# Fitting an antibody Fv to a charged glutaredoxin surface

This site on a glutaredoxin domain-containing protein from the Terrabacteria group posed a mixed chemical problem. A tryptophan and a few aliphatic side chains lay among arginines and carboxylates, so a binder had to cover nonpolar surface while accommodating charges of both signs. All structures and binding effects here were computed, and only experiments could confirm them.

Target sequence: MTQDRGASLGLSEGIIIYGTDWCPDCIRARRFLDRNKVAYTWIDTDKDRLAEAFVRHSNNGKRIVPTILFPDGTILAEPSDQALAEKLELPE

Starting Fv, the first baseline: VH: EVQLVQSGAEVKKPGASVKVSCKASGYTFTDYMIHWVRQAPGQGLEWIGGILASEDETFYRRKFQGRVTMTADTSTSTVYMELSSLRSEDTAVYYCARAPSKNTPAFGYWGQGTLVTVSS VL: DVQVTQSPSSLSASVGDRVTITCRSSQSDNGYVYSLLLSWYLHKPGKAPQLLIYEASNRASGVPDRFSGSGSGTDFTLTISSLQPEDFATYYCQQLDSYPWTFGQGTKVEIK

Structure prediction before any mutation:
Amino acid sequence: MTQDRGASLGLSEGIIIYGTDWCPDCIRARRFLDRNKVAYTWIDTDKDRLAEAFVRHSNNGKRIVPTILFPDGTILAEPSDQALAEKLELPE
Amino acid sequence: EVQLVQSGAEVKKPGASVKVSCKASGYTFTDYMIHWVRQAPGQGLEWIGGILASEDETFYRRKFQGRVTMTADTSTSTVYMELSSLRSEDTAVYYCARAPSKNTPAFGYWGQGTLVTVSS
Amino acid sequence: DVQVTQSPSSLSASVGDRVTITCRSSQSDNGYVYSLLLSWYLHKPGKAPQLLIYEASNRASGVPDRFSGSGSGTDFTLTISSLQPEDFATYYCQQLDSYPWTFGQGTKVEIK
């Protein structure tokens, strides 16, 4: 395998994307992370009402997707690719 | 003003293919999915699938998988839906549609519709 | 797939009548799901469908106040408080909680 399984996957185990399949920004965020080889957990809020409630709690009662939880506890809602790159210290 | 303008009516023989276009204007094309919905004569509305052009991501209803292909041309802000192996049951008006906003799951903007007739 | 069933399939009414149409989805996934992802459309032959209500109860832009939506979970209602001549059409609900997105069978509202 060309990927270092332990180092790559272990470093990324805290990133969680809450979102839906119908959301263009959710698709864009996942594609950005995938092409930069950043691992994450995907949670479909249309199929998990506790996750949907977390999203609303994190966004003043509004369902805003994607909502991304980072290992340091930071939450980004609807981040651009640039905001994700900055948060993850990736090249633009 | 958001507009979705579709290609004109088509008449096809069984077994042929049809490709319907949907040209978008008045918004950032790559920010939204375009969906396709059809209505056969005397029948209800049926969702076919959708595409997010910026990521070339497609979603097809299972009944159409293997027969439908959705593509996009971002340079012309145009989505295409191609349906192959046409049957008489595929006679319908085909609509493209877009959500009213990024976080609202609904179809708020619709094309004018394209009649596809499949007859011997 | 989530099935969506409308009731009634057709009705006859007069201008000024109160009309109520119901939509029931077959289930919410996971048993704990609180769902508001249901939309209502008006459709006339030869025209594109028109969004009336999104997320169960929000009127779309330009939709008159006589249209209202309510419900959550599996049971939803569209109400037209005072039917107008332009409201004779077929009405569809659509669930958007889970893929594939499905429409109800339609309710045709005809002039009495």

The prefixes H: and L: mark the binder's heavy and light chains, each numbered sequentially. Unprefixed residues belong to the target.

## Design 1

Where L:Asn30Leu/L:Gly31Leu was made, predicted affinity slipped. Neither original CDR-L1 residue had held a steady contact, and the variant could not be placed reliably, so contacts did not explain the loss. The loop may have needed glycine's flexibility.

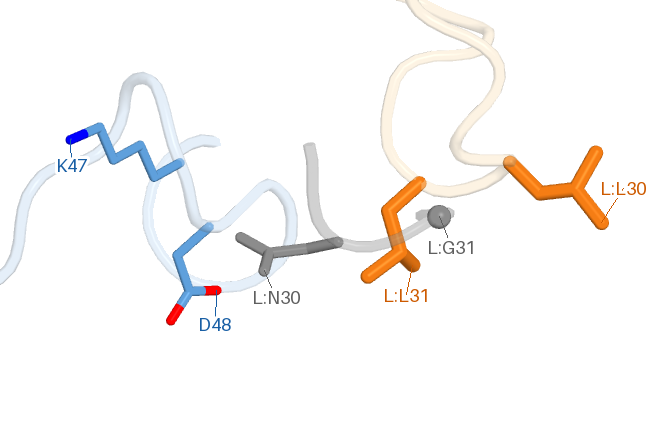
L:Asn30Leu/L:Gly31Leu is overlaid on the baseline pose, with old side chains gray, new ones orange, and target Lys47 and Asp48 blue. Dashes in these pictures mark polar contacts in a single prediction; the discussion ignores those that don't recur across predictions.

## Design 2

L:Ser98Asp/L:Trp101Tyr vs. the baseline: stronger predicted binding. In CDR-L3, the serine had only grazed Lys47, whereas aspartate formed a salt bridge with it. Tyrosine kept the tryptophan's packing against Trp22 and added a hydrogen bond to that residue's backbone. L:Leu37 also met Trp22, although H:Asn103 lost hydrogen bonds to Arg63 and Val65. Either new polar contact could have helped, and both edits were carried forward.

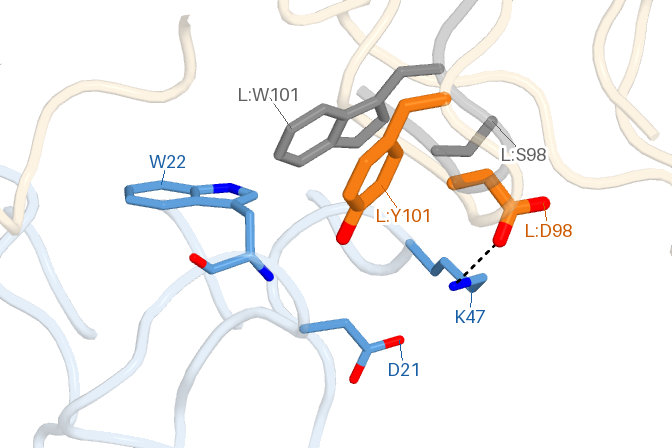
L:Ser98Asp/L:Trp101Tyr is shown with target Asp21, Trp22 and Lys47.

## Design 3

In our computational screen, H:Asn103Val/L:Tyr101Leu was predicted to weaken binding greatly. The CDR-H3 asparagine had hydrogen-bonded to Glu78, and the tyrosine to the Trp22 backbone. No dependable pose emerged, plausibly because neither aliphatic side chain could supply such bonds.

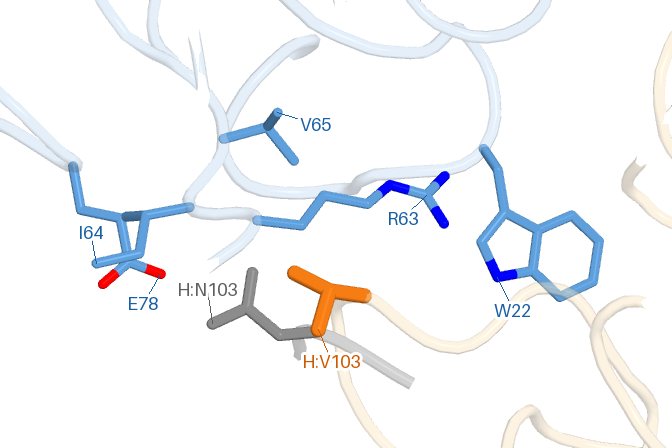
H:Asn103Val is shown with target Trp22, Arg63, Val65 and Glu78.

## Design 4

L:Tyr99Phe/L:Pro100Thr appeared highly beneficial to modelled binding. The CDR-L3 tyrosine had lacked a steady partner, but phenylalanine lay against Asp21 and Trp22, perhaps more easily buried without the hydroxyl. Position L:100 made no lasting contact either way, though removing proline may have reshaped the loop.

L:Leu96 gained packing on Trp22 as L:Tyr101 lost it, L:Leu37 reached Asp46, and H:Asn103 recovered its Val65 bond. A like-charge approach between L:Asp97 and Asp46 also disappeared. The pair entered the baseline.

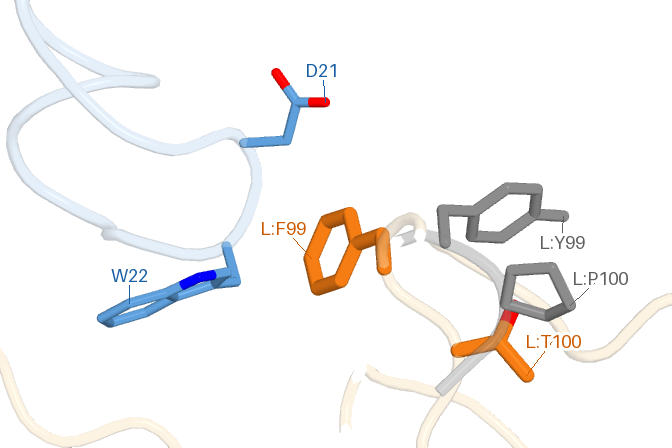
L:Tyr99Phe/L:Pro100Thr is shown with target Asp21 and Trp22.

## Design 5

The H:Asn103Val/L:Leu96Phe variant was compared with the baseline, and its predicted binding was judged far worse. Its pose was uncertain. Valine could not reproduce the asparagine's hydrogen bonds to Glu78 and the Val65 backbone, while phenylalanine may have crowded Trp22 where the CDR-L3 leucine had fitted.

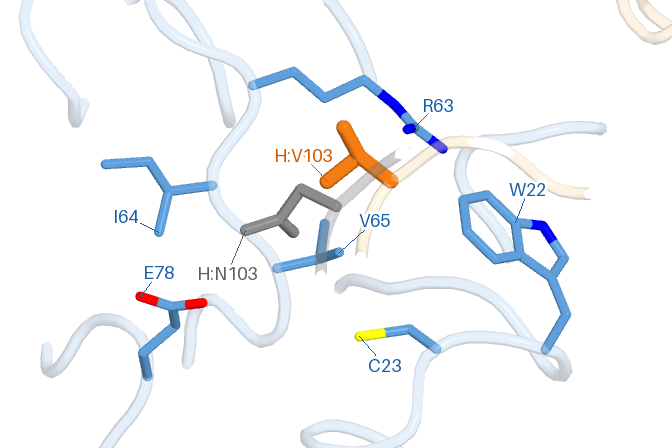
H:Asn103Val is shown with target Trp22, Cys23, Val65 and Glu78.

## Design 6

With H:Asp31Pro/L:Tyr101Thr in place, computed affinity fell sharply. The CDR-H1 aspartate had brushed Pro24 and Arg28, and proline brushed only Pro24. Threonine gave up the tyrosine's faint contact with Trp22. The damage may have been indirect, since L:Phe99 came off Trp22 and H:Thr30 lost its backbone hydrogen bond to Arg28.

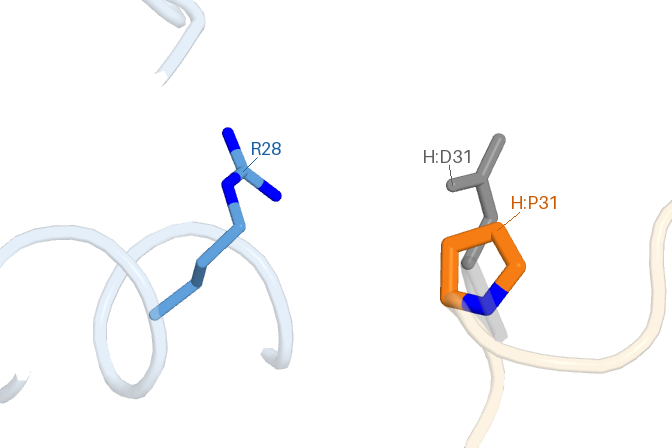
H:Asp31Pro is shown with target Arg28.

## Design 7

H:Thr104Asp/L:Glu55His vs. the baseline: much weaker predicted binding. In CDR-L2, glutamate's salt bridge to Arg63 became a histidine hydrogen bond, probably a poorer match for a cation. Position H:104 skimmed Trp22 before and after, but neighbouring H:Asn103 lost its Glu78 bond, and L:Leu36 left Glu52. Either edit could have been responsible.

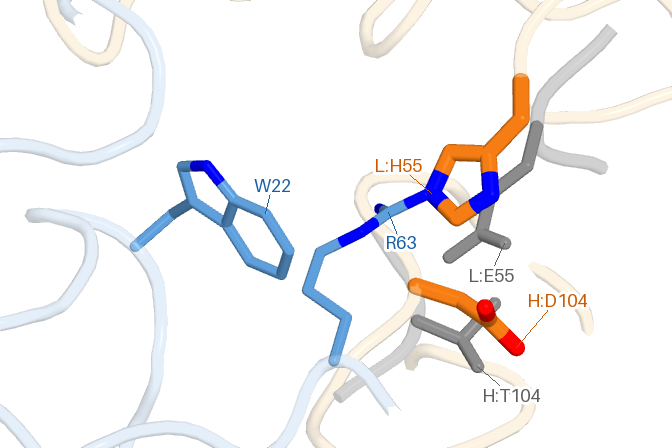
H:Thr104Asp/L:Glu55His is shown with target Trp22 and Arg63.

## Design 8

H:Glu55Gln/L:Glu55Arg was predicted to weaken binding severely. In CDR-H2, H:Glu55 had lain along Ile27, Arg28 and Arg31 and paired with Arg35, while L:Glu55 had paired with Arg63. The variant had no reliable pose. Neutralizing one acid and reversing the other probably spoiled the match to these arginines.

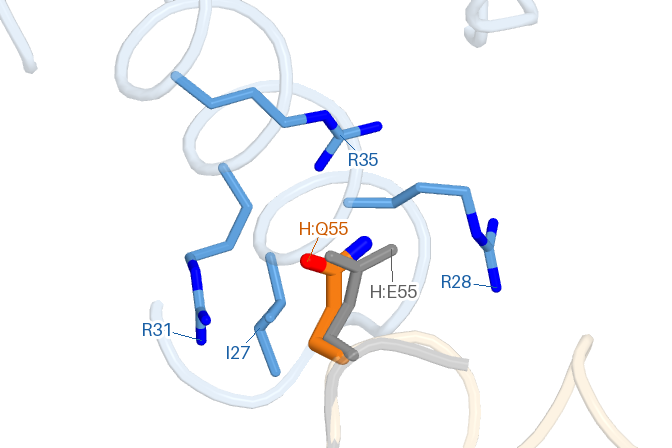
H:Glu55Gln is overlaid on the baseline pose with target Ile27, Arg28, Arg31 and Arg35.

## Design 9

H:Phe59Gly/H:Pro105Asn appeared very detrimental to modelled binding. The CDR-H2 phenylalanine had covered Ile27, and the CDR-H3 proline Trp22. Glycine merely grazed Trp22, and asparagine made only faint contact with Thr20, Asp21 and Asp46. The pose shifted, bringing H:Met33 and H:His35 onto Trp22 and taking L:Leu96 off it. Even a new L:Asp97 salt bridge to Lys47 apparently could not offset the lost packing.

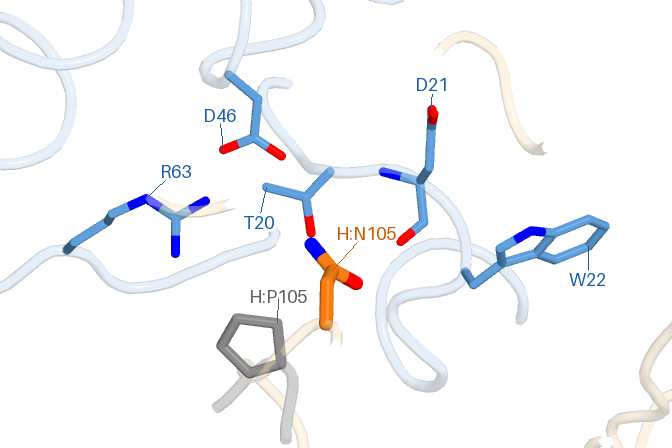
H:Pro105Asn is shown with target Thr20, Asp21, Trp22, Asp46 and Arg63.

## Design 10

Set against the baseline, the H:Pro105Val/L:Tyr32Phe variant was judged far worse in predicted binding. Proline had rested on Trp22, and the CDR-L1 tyrosine on Arg49. Although both edits looked conservative, no trustworthy pose resulted. The proline's backbone constraint, the tyrosine's hydroxyl, or both may have mattered.

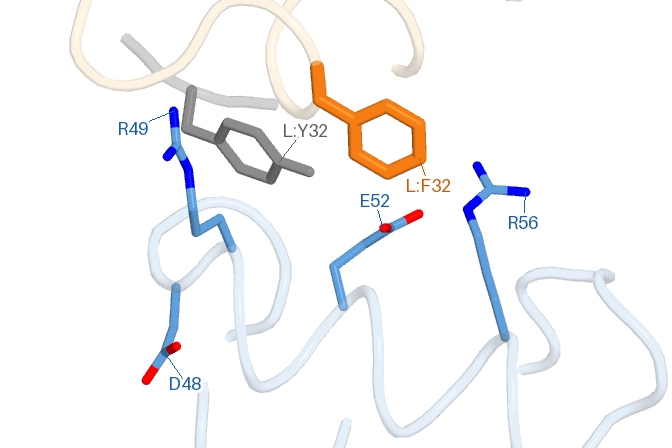
L:Tyr32Phe is overlaid on the baseline pose with target Asp48, Arg49, Glu52 and Arg56.

## Design 11

Where L:Leu37Arg/L:Tyr101Asn was made, predicted affinity dropped. Arginine kept the CDR-L1 leucine's packing against Asp46 and added a salt bridge, while asparagine lost the tyrosine's light touch on Trp22. H:Asn103 lost both hydrogen bonds and L:Leu36 left Glu52, which may have outweighed the new ion pair.

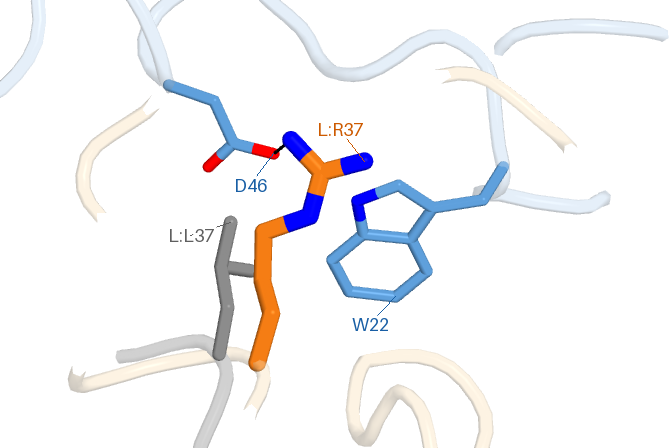
L:Leu37Arg is shown with target Trp22 and Asp46.

## Design 12

H:Asn103Leu/L:Val33Tyr vs. the baseline: far weaker computed binding. Leucine sat loosely among Trp22, Cys23, Arg63, Val65 and Glu78 without the asparagine's hydrogen bonds, suggesting that similar size was no substitute for an amide. In CDR-L1, tyrosine only skimmed Asp46 where valine had packed, and L:Leu36 lost Glu52, so the cost may have been shared.

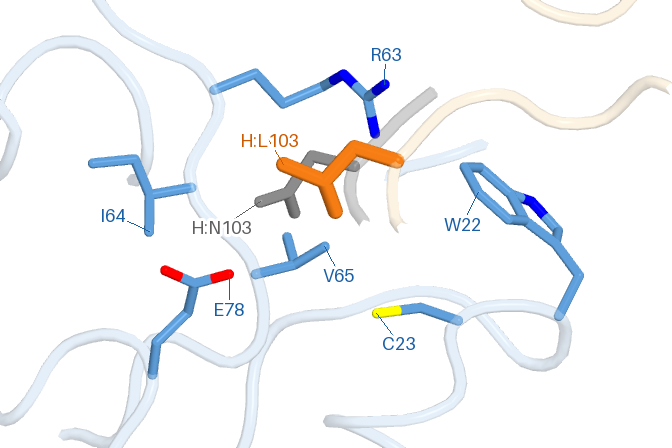
H:Asn103Leu is shown with target Trp22, Cys23, Arg63, Val65 and Glu78.

## Design 13

In our screen, H:Thr30Ile/H:Phe59Leu was predicted to weaken binding markedly. The CDR-H1 threonine's backbone had hydrogen-bonded to Arg28, and the phenylalanine had rested against Ile27. Neither replacement held a steady contact. Leucine may have lacked the aromatic ring's reach.

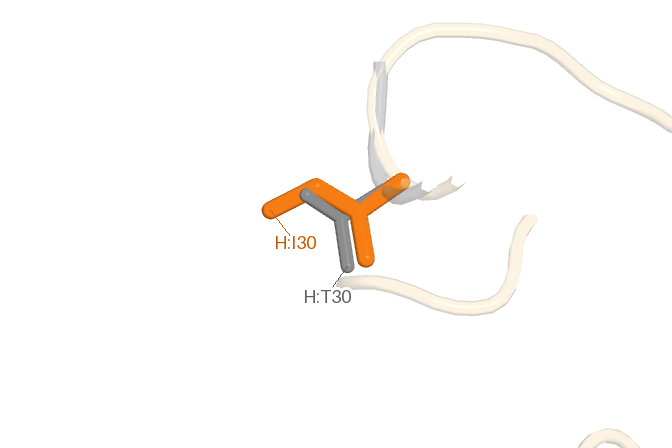
H:Thr30Ile is shown with no target residue near enough to draw.

## Design 14

H:Asn103Lys/H:Pro105Glu appeared strongly detrimental to predicted binding. These CDR-H3 positions had supplied hydrogen bonds to Val65 and Glu78 and packing against Trp22. Lysine could in principle have paired with Glu78, but no credible pose was found. Burying two long, charged side chains here was probably costly.

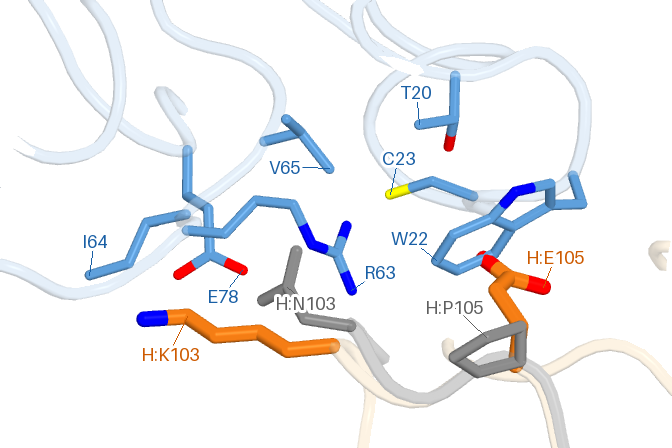
H:Asn103Lys/H:Pro105Glu is overlaid on the baseline pose with target Trp22, Arg63, Val65 and Glu78.

## Design 15

The H:Thr58Ala/H:Pro100Leu variant was weighed against the baseline, and its predicted binding was judged better. Neither position, in CDR-H2 and CDR-H3 respectively, steadily touched the target before or after, so the effect was presumably indirect.

Elsewhere, L:Tyr34 settled against Asp46, L:Asp97 formed a salt bridge with Lys47, L:Phe99 reached Ile27, and L:Asp98 no longer sat near the like-charged Asp21. H:Glu55 lost Ile27 and L:Leu36 lost Glu52. Both edits were carried forward.

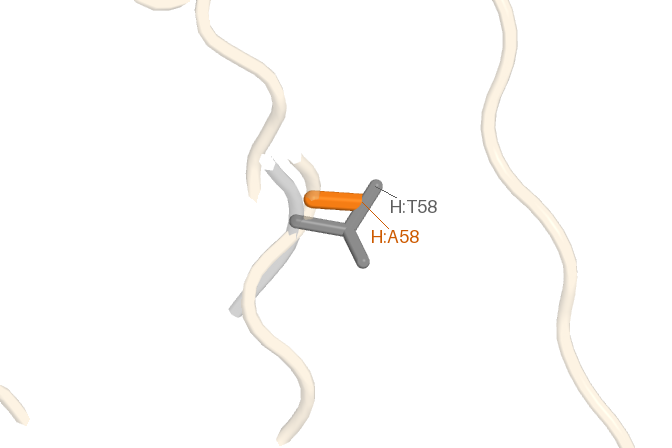
H:Thr58Ala is shown with no target residue within drawing range.

## Design 16

With H:Leu52Ile/H:Ser54Asp, predicted affinity fell steeply. In CDR-H2, isoleucine kept the leucine's contacts with Pro24 and Ile27, and aspartate turned serine's glancing contact with Arg28 into a salt bridge. L:Glu55 also paired with Arg63, but the bridges from H:Glu55 to Arg35 and L:Asp97 to Lys47 broke. This exchange did not readily explain so large a loss.

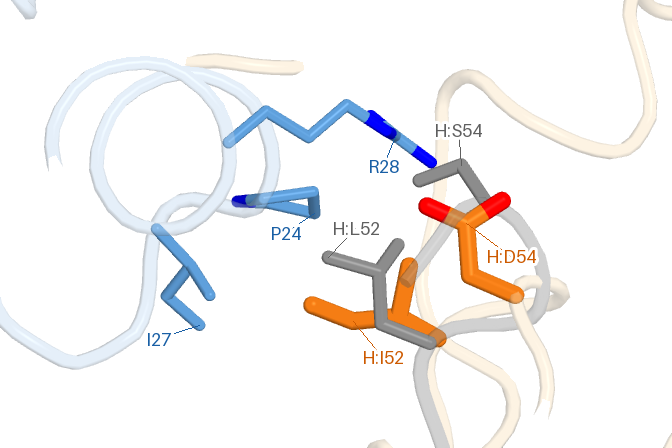
H:Leu52Ile/H:Ser54Asp is shown with target Pro24, Ile27 and Arg28.

## Design 17

H:Thr30Glu/L:Ser28Trp vs. the baseline: roughly equivalent predicted binding. The threonine's backbone bond to Arg28 and the CDR-L1 serine's slight contact with Lys47 vanished, and neither new residue engaged the target. L:Tyr34 left Asp46, while L:Tyr32 met Glu52 and L:Glu55 paired with Arg63, possibly in compensation. The edits were not kept.

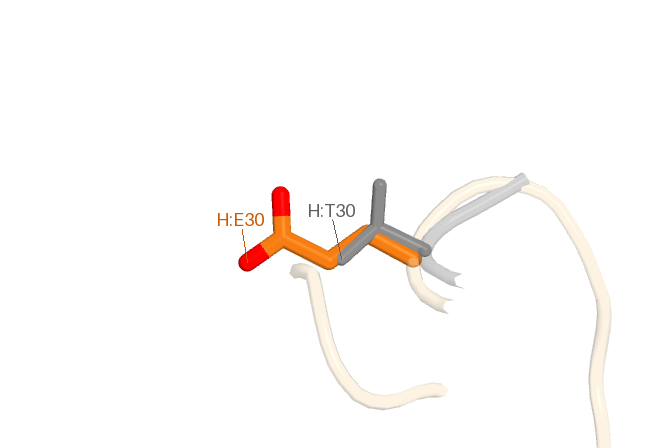
H:Thr30Glu is shown with no target residue close enough to include.

## Design 18

H:Pro105Leu/L:Tyr34Pro was predicted to weaken binding greatly. Proline had lain against Trp22 and the CDR-L1 tyrosine against Asp46, and the variant could not be positioned with confidence. Removing a proline from one loop and adding one to another may have distorted both.

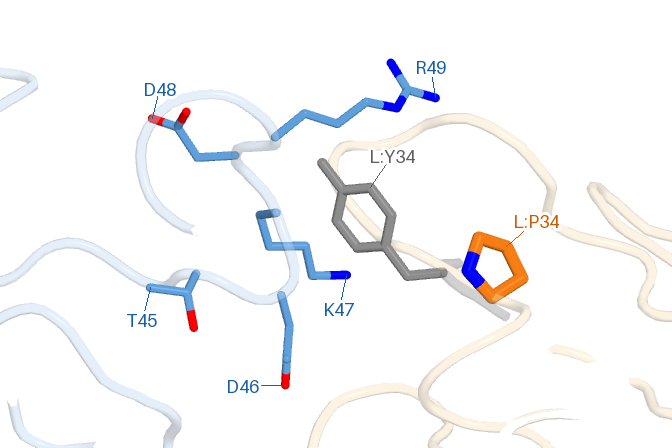
L:Tyr34Pro is overlaid on the baseline pose with target Thr45, Asp46, Lys47, Asp48 and Arg49.

## What the predictions favored

Design 15 was the best overall, with a confidently modelled interface and far better predicted binding than the start. It carried H:Thr58Ala/H:Pro100Leu and L:Ser98Asp/L:Tyr99Phe/L:Pro100Thr/L:Trp101Tyr.

Final sequence: VH: EVQLVQSGAEVKKPGASVKVSCKASGYTFTDYMIHWVRQAPGQGLEWIGGILASEDEAFYRRKFQGRVTMTADTSTSTVYMELSSLRSEDTAVYYCARALSKNTPAFGYWGQGTLVTVSS VL: DVQVTQSPSSLSASVGDRVTITCRSSQSDNGYVYSLLLSWYLHKPGKAPQLLIYEASNRASGVPDRFSGSGSGTDFTLTISSLQPEDFATYYCQQLDDFTYTFGQGTKVEIK

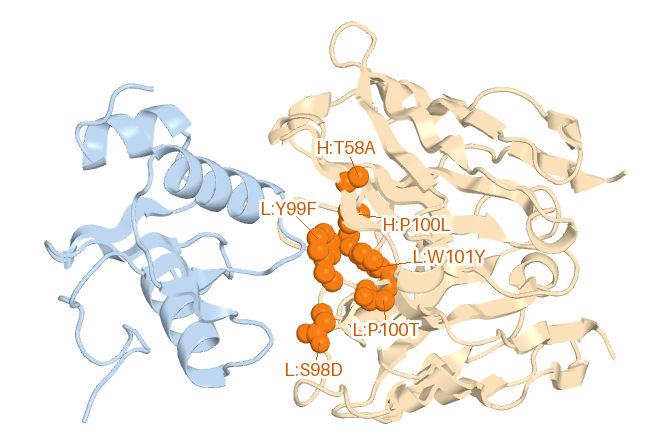
The final complex is shown with the target pale blue, the binder pale orange, and side chains that differ from the start as orange spheres.

Because edits came in pairs, preferences at single positions remained inferences. The predictions favored nonpolar cover for Trp22 from H:Pro105, L:Leu37, L:Leu96 and L:Phe99, extended over Pro24 and Ile27 by H:Leu52 and an aromatic H:Phe59. Beside this patch they favored a small amide, H:Asn103, bonded to Glu78 and the Val65 backbone.

Around the edge, they favored complementary charges: H:Glu55 and H:Glu57 for Arg35 and Arg31, L:Asp97 and L:Asp98 for Lys47, and H:Lys102 for Asp25. An acid at L:55 also seemed preferable, although its bridge to Arg63 came and went. L:Tyr32 and L:Tyr34 supplied aromatic packing against Arg49 and Asp46.

The predictions argued against replacing H:Asn103, H:Pro105 or H:Phe59, since every design that did so fared far worse, and designs without an aromatic at L:101 also lost ground. New salt bridges from L:37 or H:54 brought no net gain in designs where established contacts broke. The favored designs added contacts through the light-chain loops while keeping Trp22 covered and H:Asn103 bonded to Glu78.